The starting design is an 88-residue minibinder of three helices and a short strand, set against the sporulation-specific cell division protein SsgB from Streptomycetaceae. All structures and binding changes described here are predictions of a computational model, not experimental observations.

Starting design: MLSEEEIEAEQLLEILGLGGPEEAVLATDMLGAYRRELRAALIRRYAGESPEEISRKLARLDRILDRIAEYAAEKRRRFLALFRRRRR

Target: MPVAVSRPISVTLPESPYPHTPVTGQLRFDPALPYGVGLAFPPRRPGDQDIVWWFGRDLLAEGRHTPSGEGDVRVAPGADGRILVTLGSRTDRAVISAPAETVNAFLADTFAEVPPGTESAHLDLDPGLARLLA

Structure prediction before any mutation:
């Protein structure tokens, strides 16, 4: 049975007022959501929930090598062993600079749990469709 | 008060494991992957029904997914606002 994968990640926000100050987040993968990876950050206030942005695992993987994505998440290689994850629109965005080593290790763990091309085998959508469409 | 479509969207998010207490934001590429999988599963599950009934179910599923996409757009805005306002 596949297990969830998570890994802390230290990022910077190059378009912020403090572009060199590290921010700790978490990369997440759930085999029950096999097409996606999550980028989570702790809330600013105690007691609030984590904020998680789920996007395609394939998008993160390909974006390590070439600018990828046409929507609200774009991933591209950066300088000096960084990967740039851009969230949002052209005019309202956050750019996150992540260490490639951590992203690579995380993705390798997810590939071990759910090999690429096997994602659909981890989905059981029929019971949910029956409830939704009944 | 939630509309019928809003109730259905919340039900689908719960089925996908995304209706929990986290402020989850679904990127458009991930919603697209799930749309393809859900449409394929629907066609397989209801293959014995008339083409008209299958088409009606597909249209309903697409409307629910469109509603989820609208929720995701609002959550994206809220998420980005947190990054823009409270930096140290």
């Amino acid at each position: 049975m596949p297990v969830a994968v998570s890994r802390p990640i230290s990022v910077t926000l190059p378009e912020s007022p403090y572009p060199h100050t590290p921010v700790t987040g978490q990369l997440r993968f759930d085999p029950a959501l096999p097409y996606g990876v999550g980028l989570a950050f702790p809330p600013r206030r105690p007691g609030d929930q984590d904020i998680v942005w789920w996007f395609g695992r394939d998008l993160l993987a390909e974006g390590r090598h070439t600018p990828s994505g046409e929507g609200d998440v774009r991933v591209a290689p950066g300088a000096d062993g960084r990967i740039l994850v851009t969230l949002g629109s052209r005019t309202d965005r956050a750019v996150i600079s992540a260490p490639a080593e951590t992203v690579n290790a995380f993705l390798a763990d997810t590939f071990a749990e759910v090999p690429p091309g096997t994602e659909s085998a981890h989905l059981d959508l029929d019971p949910g469709l029956a409830r939704l469409l009944a | 008060m939630l509309s019928e479509e809003e109730i259905e969207a919340e039900q689908l998010l719960e089925i996908l494991g995304l209706g929990g207490p986290e402020e989850a934001v679904l990127a458009t590429d991930m919603l697209g992957a799930y749309r393809r999988e859900l449409r394929a599963a629907l066609i397989r599950r209801y293959a014995g029904e008339s083409p008209e009934e299958i088409s009606r179910k597909l249209a309903r599923l697409d409307r629910i997914l469109d509603r989820i996409a609208e929720y995701a757009a609002e959550k994206r805005r809220r998420f980005l606002a947190l990054f823009r306002r409270r930096r140290r």

The binder's strand and flanking loops, from Glu23 to Ala27, form backbone hydrogen bonds along the target's Asp50, Val52 and Trp54. On one side, the end of the binder's third helix covers a largely nonpolar surface that includes the target's Phe41, Ile51 and Trp53. On the other, all three binder helices meet the target's leucine-rich C-terminal helix, from Leu125 to Leu133.

The first round mutates threonine 28 to alanine, at the start of the binder's second helix, with essentially no change in predicted affinity. Alanine loses the hydroxyl's hydrogen bond to the target's Asp72 but retains the one made by the backbone, so the hydroxyl appears to add little. The starting design is kept.

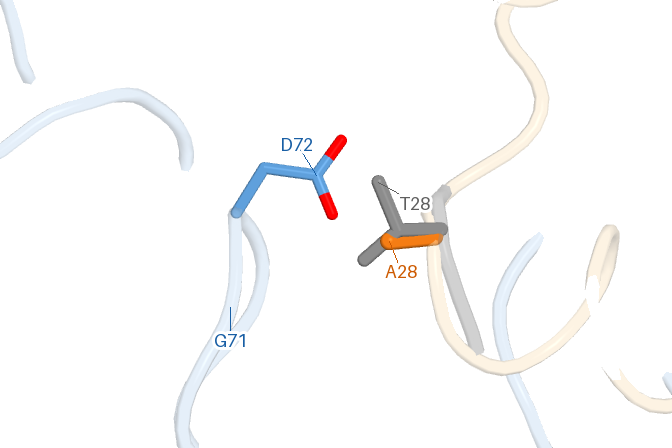
Threonine 28 to alanine beside the target's Gly71 and Asp72, with the old side chain gray, the new one orange and target residues blue. Dashes in these pictures mark polar contacts in a single prediction; a bond that most other predictions lack is treated as absent in the text.

With arginine 87 changed to tyrosine, at the end of the third helix, modelled binding rises. Arginine lies against the target's Leu13, Ser16 and Tyr18, whereas tyrosine keeps Leu13 and reaches Val23 and Arg44. An aromatic ring probably suits the leucine and valine better than a flexible, charged chain does. This variant becomes the best design so far.

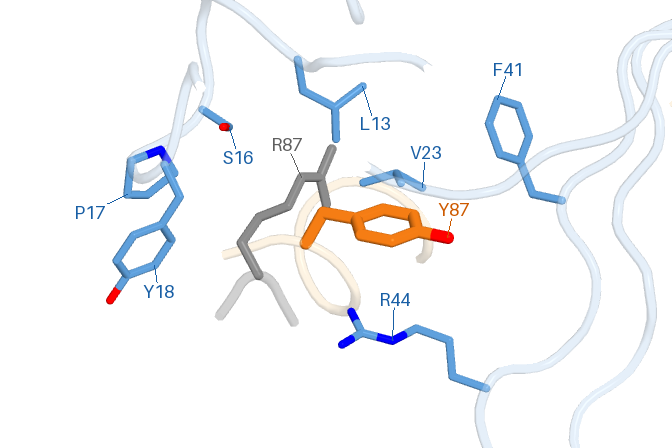
Arginine 87 to tyrosine, with target residues including Leu13, Val23 and Arg44.

The sequence containing methionine 30 to leucine, in the second helix, is predicted to bind more tightly. Leucine preserves methionine's contacts with the target's Gly36, Trp54 and Phe55 and adds Tyr35. Its branched, less flexible side chain may fill this aromatic site more snugly, and the mutation is carried forward.

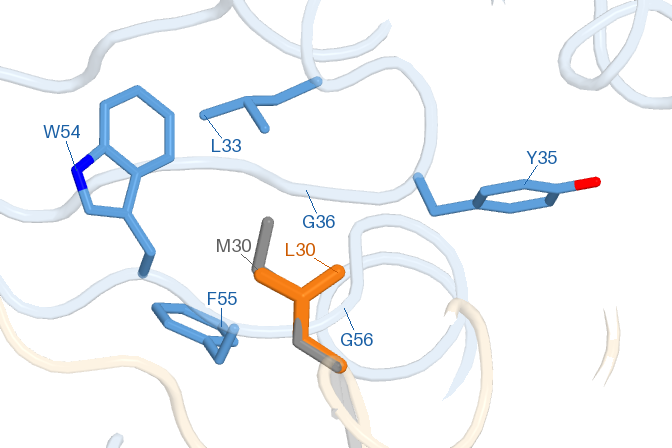
Methionine 30 to leucine among the target's Tyr35, Gly36, Trp54 and Phe55.

Combining isoleucine 15 to methionine with arginine 86 to methionine gives a computed loss in affinity. In the first helix, either residue at position 15 touches the target's Gly128. In the third, Met86 trades arginine's hydrogen bonds to the backbone of the target's Phe41 and Gln49, and its contact with Ile51, for contacts with Pro43 and Arg44. The loss cannot be assigned to either mutation alone, and both are discarded.

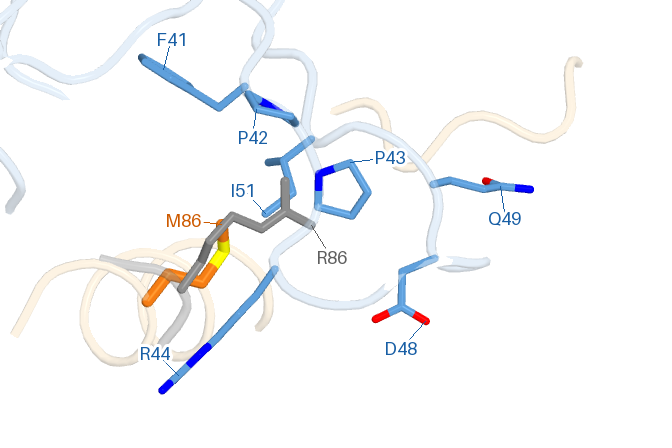
Arginine 86 to methionine near the target's Phe41, Pro43, Arg44 and Gln49.

When arginine 76 is changed to leucine, in the third helix, binding drops according to the model. Arginine rests on the target's Trp53 and forms a salt bridge with Asp72. Leucine stays on Trp53 and meets Gly88 but no longer touches Asp72, suggesting that a shorter, branched chain spans this site poorly. The mutation is not kept.

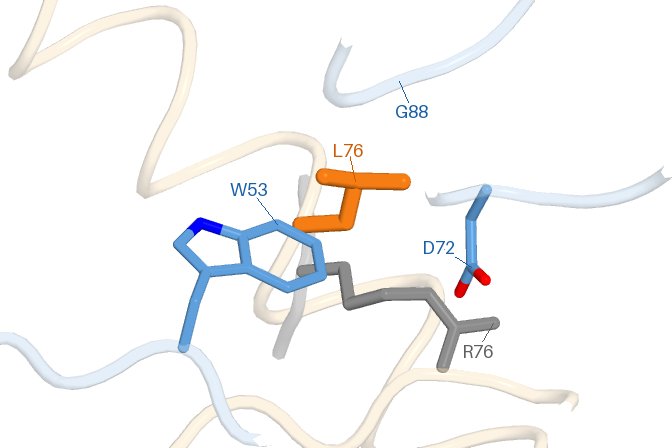
Arginine 76 to leucine, with the target's Trp53, Asp72 and Gly88.

A sequence with both tyrosine 34 to methionine and arginine 76 to methionine is expected to bind more tightly. In the second helix, Met34 keeps the target's Leu123 and exchanges Tyr35 for Leu33, giving it two aliphatic partners. Met76 cannot form the salt bridge, yet unlike leucine it touches both Trp53 and Asp72 of the target. Reach may therefore matter more than charge, although neither mutation is tested alone. The pair enters the best design so far.

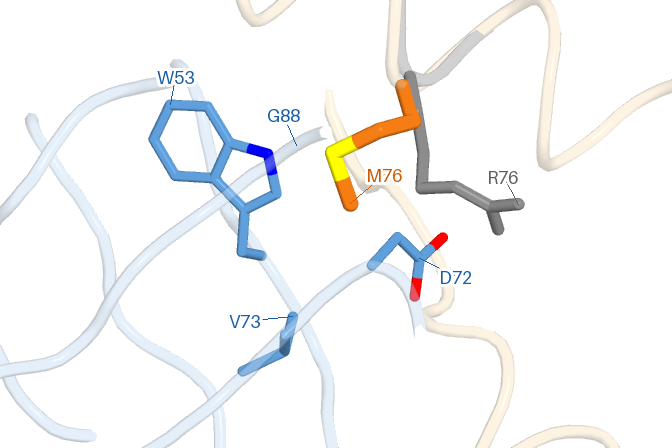
Arginine 76 to methionine beside the target's Trp53 and Asp72.

Mutating alanine 33 to isoleucine leaves predicted affinity about the same. Both side chains touch only the target's Tyr35, so the extra bulk on the second helix finds no new partner, while the binder's Leu30 and Met34 lose contact with the target's Leu33. Alanine stays.

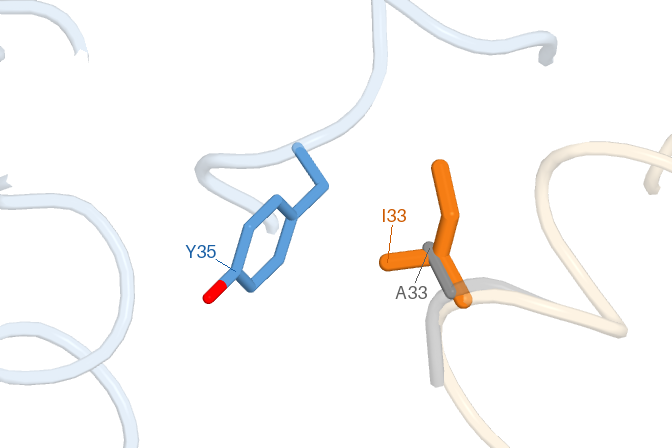
Alanine 33 to isoleucine next to the target's Tyr35.

With threonine 28 changed to aspartate and leucine 38 to alanine, modelled binding holds steady. Asp28 hydrogen bonds with the target's Asp72 and touches Gly71, but brings two negative charges close together. Ala38, further along the second helix, only grazes the target's Leu125 and Leu129, against which leucine sits firmly. The effects may be small or may offset each other, and neither mutation is adopted.

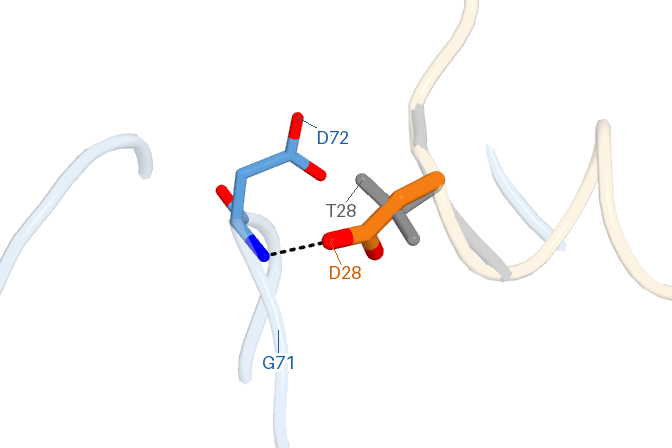
Threonine 28 to aspartate near the target's Gly71 and Asp72.

The sequence containing glutamate 22 to proline, in the loop before the binder's strand, is predicted to bind more tightly. At this stage the glutamate has no consistent target partner, and proline merely brushes the target's Gln49, so direct contacts explain little. Proline may stiffen the approach to the strand, or it may help to remove a negative charge from the vicinity of the target's Asp50. This variant is now the best design so far.

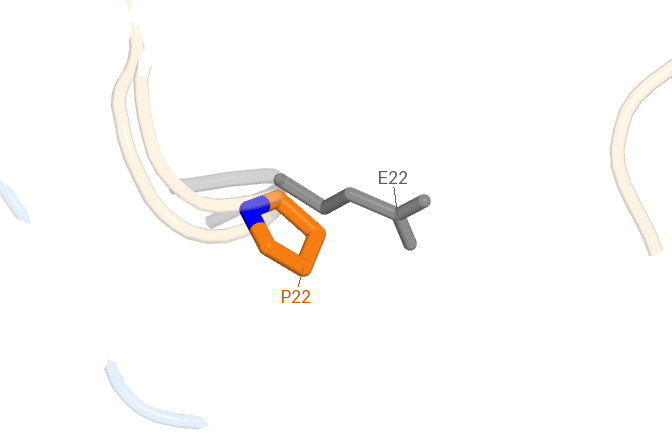
Glutamate 22 to proline, with no target residue close enough to be drawn.

Changing arginine 60 to lysine, in the third helix, brings a computed loss in affinity. Both residues hydrogen bond to the backbone of the target's Leu132 and lie against Leu133, so these contacts do not account for the difference. Arginine's broad guanidinium group may cap the end of the target's helix better, and arginine is retained.

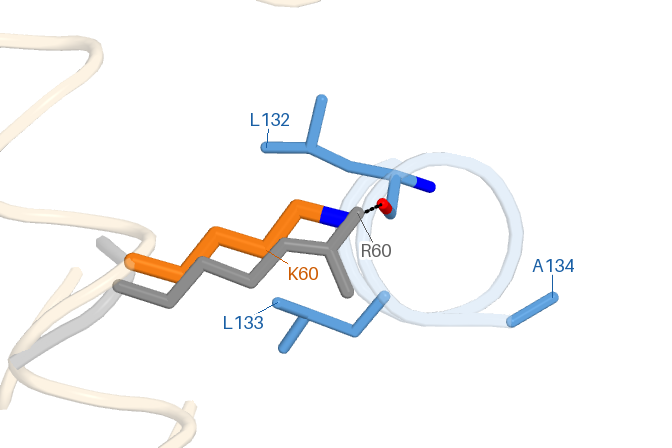
Arginine 60 to lysine beside the target's Leu132, Leu133 and Ala134.

When alanine 27 to serine accompanies arginine 60 to lysine, binding again drops in the model. Just after the strand, serine keeps alanine's contacts with the target's Trp54, Phe55 and Val73 and adds a hydrogen bond to the Trp54 backbone. Because lysine alone lowers predicted binding, serine cannot be blamed, but its added bond does not rescue the pair. Both are set aside.

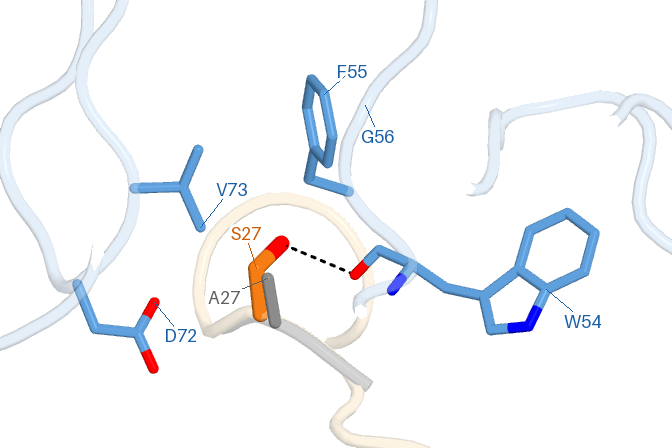
Alanine 27 to serine, with target residues including Trp54, Phe55 and Val73.

Threonine 28 to alanine, now made in the best design so far, is predicted to bind about as tightly as its parent. Once more the side-chain hydrogen bond to the target's Asp72 disappears while the backbone bond remains, supporting the view that the hydroxyl is dispensable. Threonine stays.

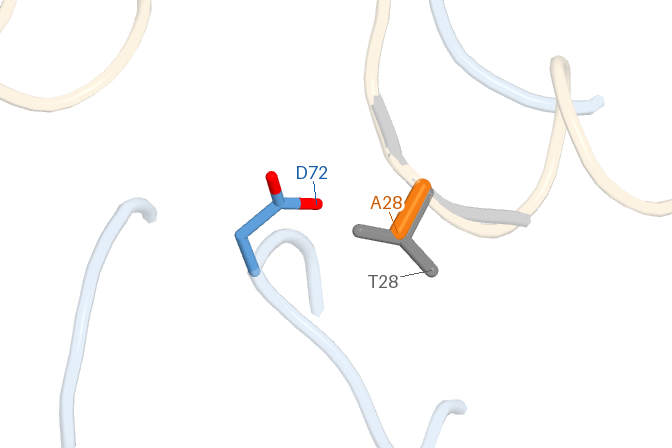
Threonine 28 to alanine next to the target's Asp72.

Mutating arginine 45 to glutamine, in the second helix, yields a loss in predicted affinity. Arginine lies against the target's Asp126, whereas glutamine makes no lasting contact. A long, positive side chain plausibly suits this acidic neighbour even without a defined salt bridge, and arginine is kept.

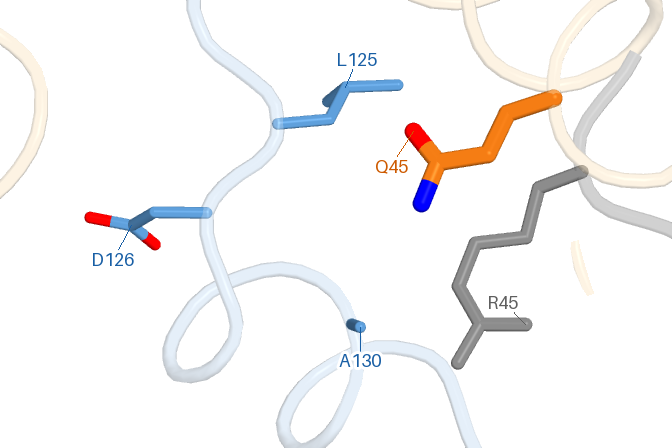
Arginine 45 to glutamine near the target's Leu125, Asp126 and Ala130.

With phenylalanine 83 changed to leucine, in the third helix, modelled binding falls sharply. The ring sits in a pocket formed by the target's Leu13, Phe41, Ile51, Trp53, Ala94 and Ile96, of which leucine retains only a faint contact with Ala94. Hydrophobicity alone seems insufficient, and the pocket probably needs the size and flat shape of the ring. The mutation is rejected.

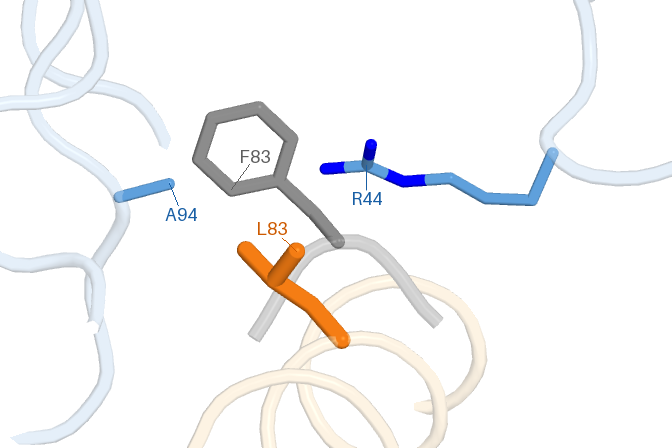
Phenylalanine 83 to leucine, with the old binder laid onto the new pose and the target's Arg44 and Ala94 drawn.

The sequence containing leucine 42 to tyrosine, in the second helix, is expected to bind more loosely. Leucine touches the target's Leu129 and Leu133, but tyrosine keeps only the latter, and the first helix's contacts around the target's Leu132 rearrange. The larger, hydroxyl-bearing ring may fit badly among these leucines, and it is not carried forward.

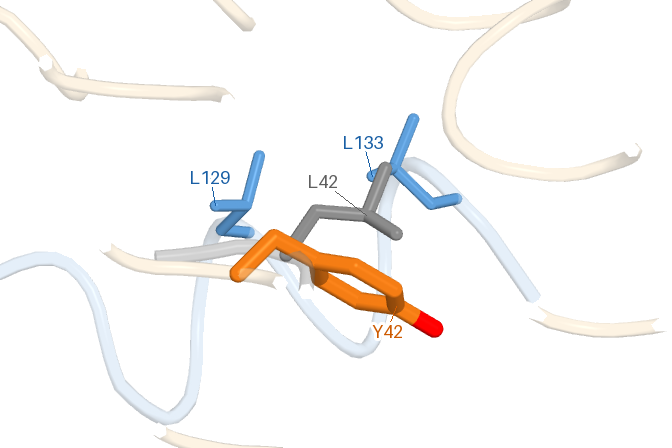
Leucine 42 to tyrosine beside the target's Leu129 and Leu133.

Changing arginine 86 to leucine produces no appreciable change in computed affinity. Leucine remains against the target's Arg44 but gives up a salt bridge with Asp48 and hydrogen bonds to Arg44 and Gln49. These polar contacts with a target loop seem to contribute little overall, which also cautions against blaming the earlier paired loss on Met86. Arginine remains.

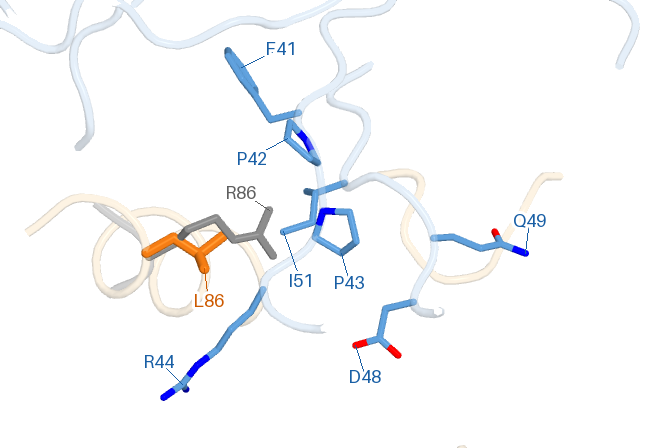
Arginine 86 to leucine, with target residues including Arg44, Asp48 and Gln49.

With glycine 19 changed to proline and arginine 88 to methionine, binding holds steady in the model. Pro19, in the loop after the first helix, meets the target's Leu33 and Trp54, where glycine has no regular partner. The terminal Met88 rests on the target's Glu15 and Ser16, whereas arginine just skims Pro17. Losses elsewhere, including binder Leu30's contact with target Leu33, may cancel these additions, and the pair is left out.

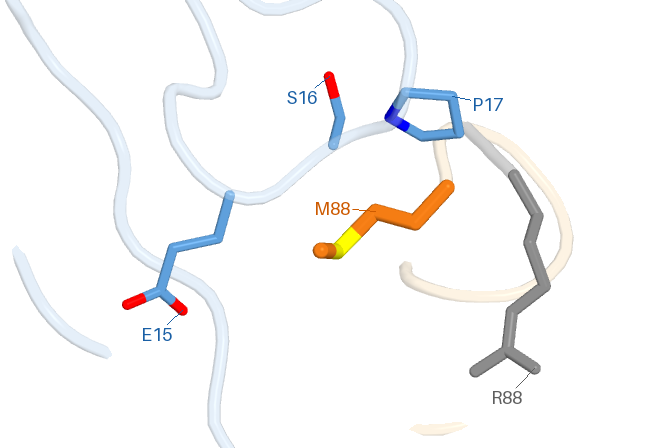
Arginine 88 to methionine near the target's Glu15, Ser16 and Pro17.

The sequence containing tyrosine 46 to glutamine, in the second helix, is predicted to bind more loosely. Tyrosine covers the target's Leu133, while glutamine finds no stable contact. The smaller, polar side chain probably leaves that leucine more exposed, and tyrosine is retained.

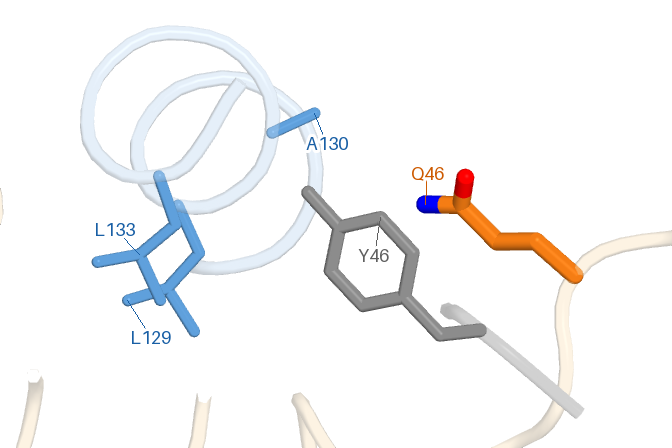
Tyrosine 46 to glutamine near the target's Leu129, Ala130 and Leu133.

The best design overall comes from the ninth round and carries glutamate 22 to proline, methionine 30 to leucine, tyrosine 34 to methionine, arginine 76 to methionine and arginine 87 to tyrosine. It is predicted to bind far better than the start, with a confidently modelled interface.

Final design: MLSEEEIEAEQLLEILGLGGPPEAVLATDLLGAMRRELRAALIRRYAGESPEEISRKLARLDRILDRIAEYAAEKMRRFLALFRRRYR

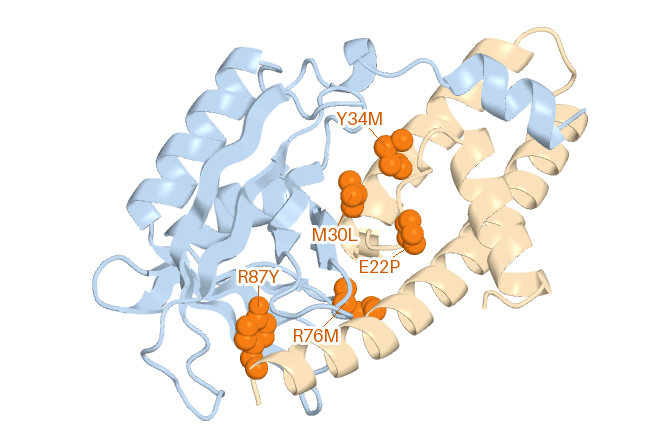
The whole final complex, with the target pale blue, the binder pale orange and the side chains that differ from the start as orange spheres.

Against SsgB, the predictions favor a binder that pairs its backbone with the target's strand at Val52 and Trp54 and covers the nonpolar surfaces on both sides. Binder position 83 is the most sensitive one tested and calls for phenylalanine's ring in the pocket by the target's Phe41 and Trp53. Tyrosine is favored at 87, leucine at 30 and proline at 22, with methionines at 34 and 76 supported only as a pair. Along the target's C-terminal helix, the preferred binder residues are leucine at 42, tyrosine at 46 and arginine at 45 and 60. The model disfavors leucine at 76 or 83, tyrosine at 42, glutamine at 45 or 46, and even the conservative lysine at 60. Extra bulk at 33 and the side-chain polar bonds at 28 and 86 make little predicted difference, so well-fitted side chains appear a better priority than additional contacts for their own sake.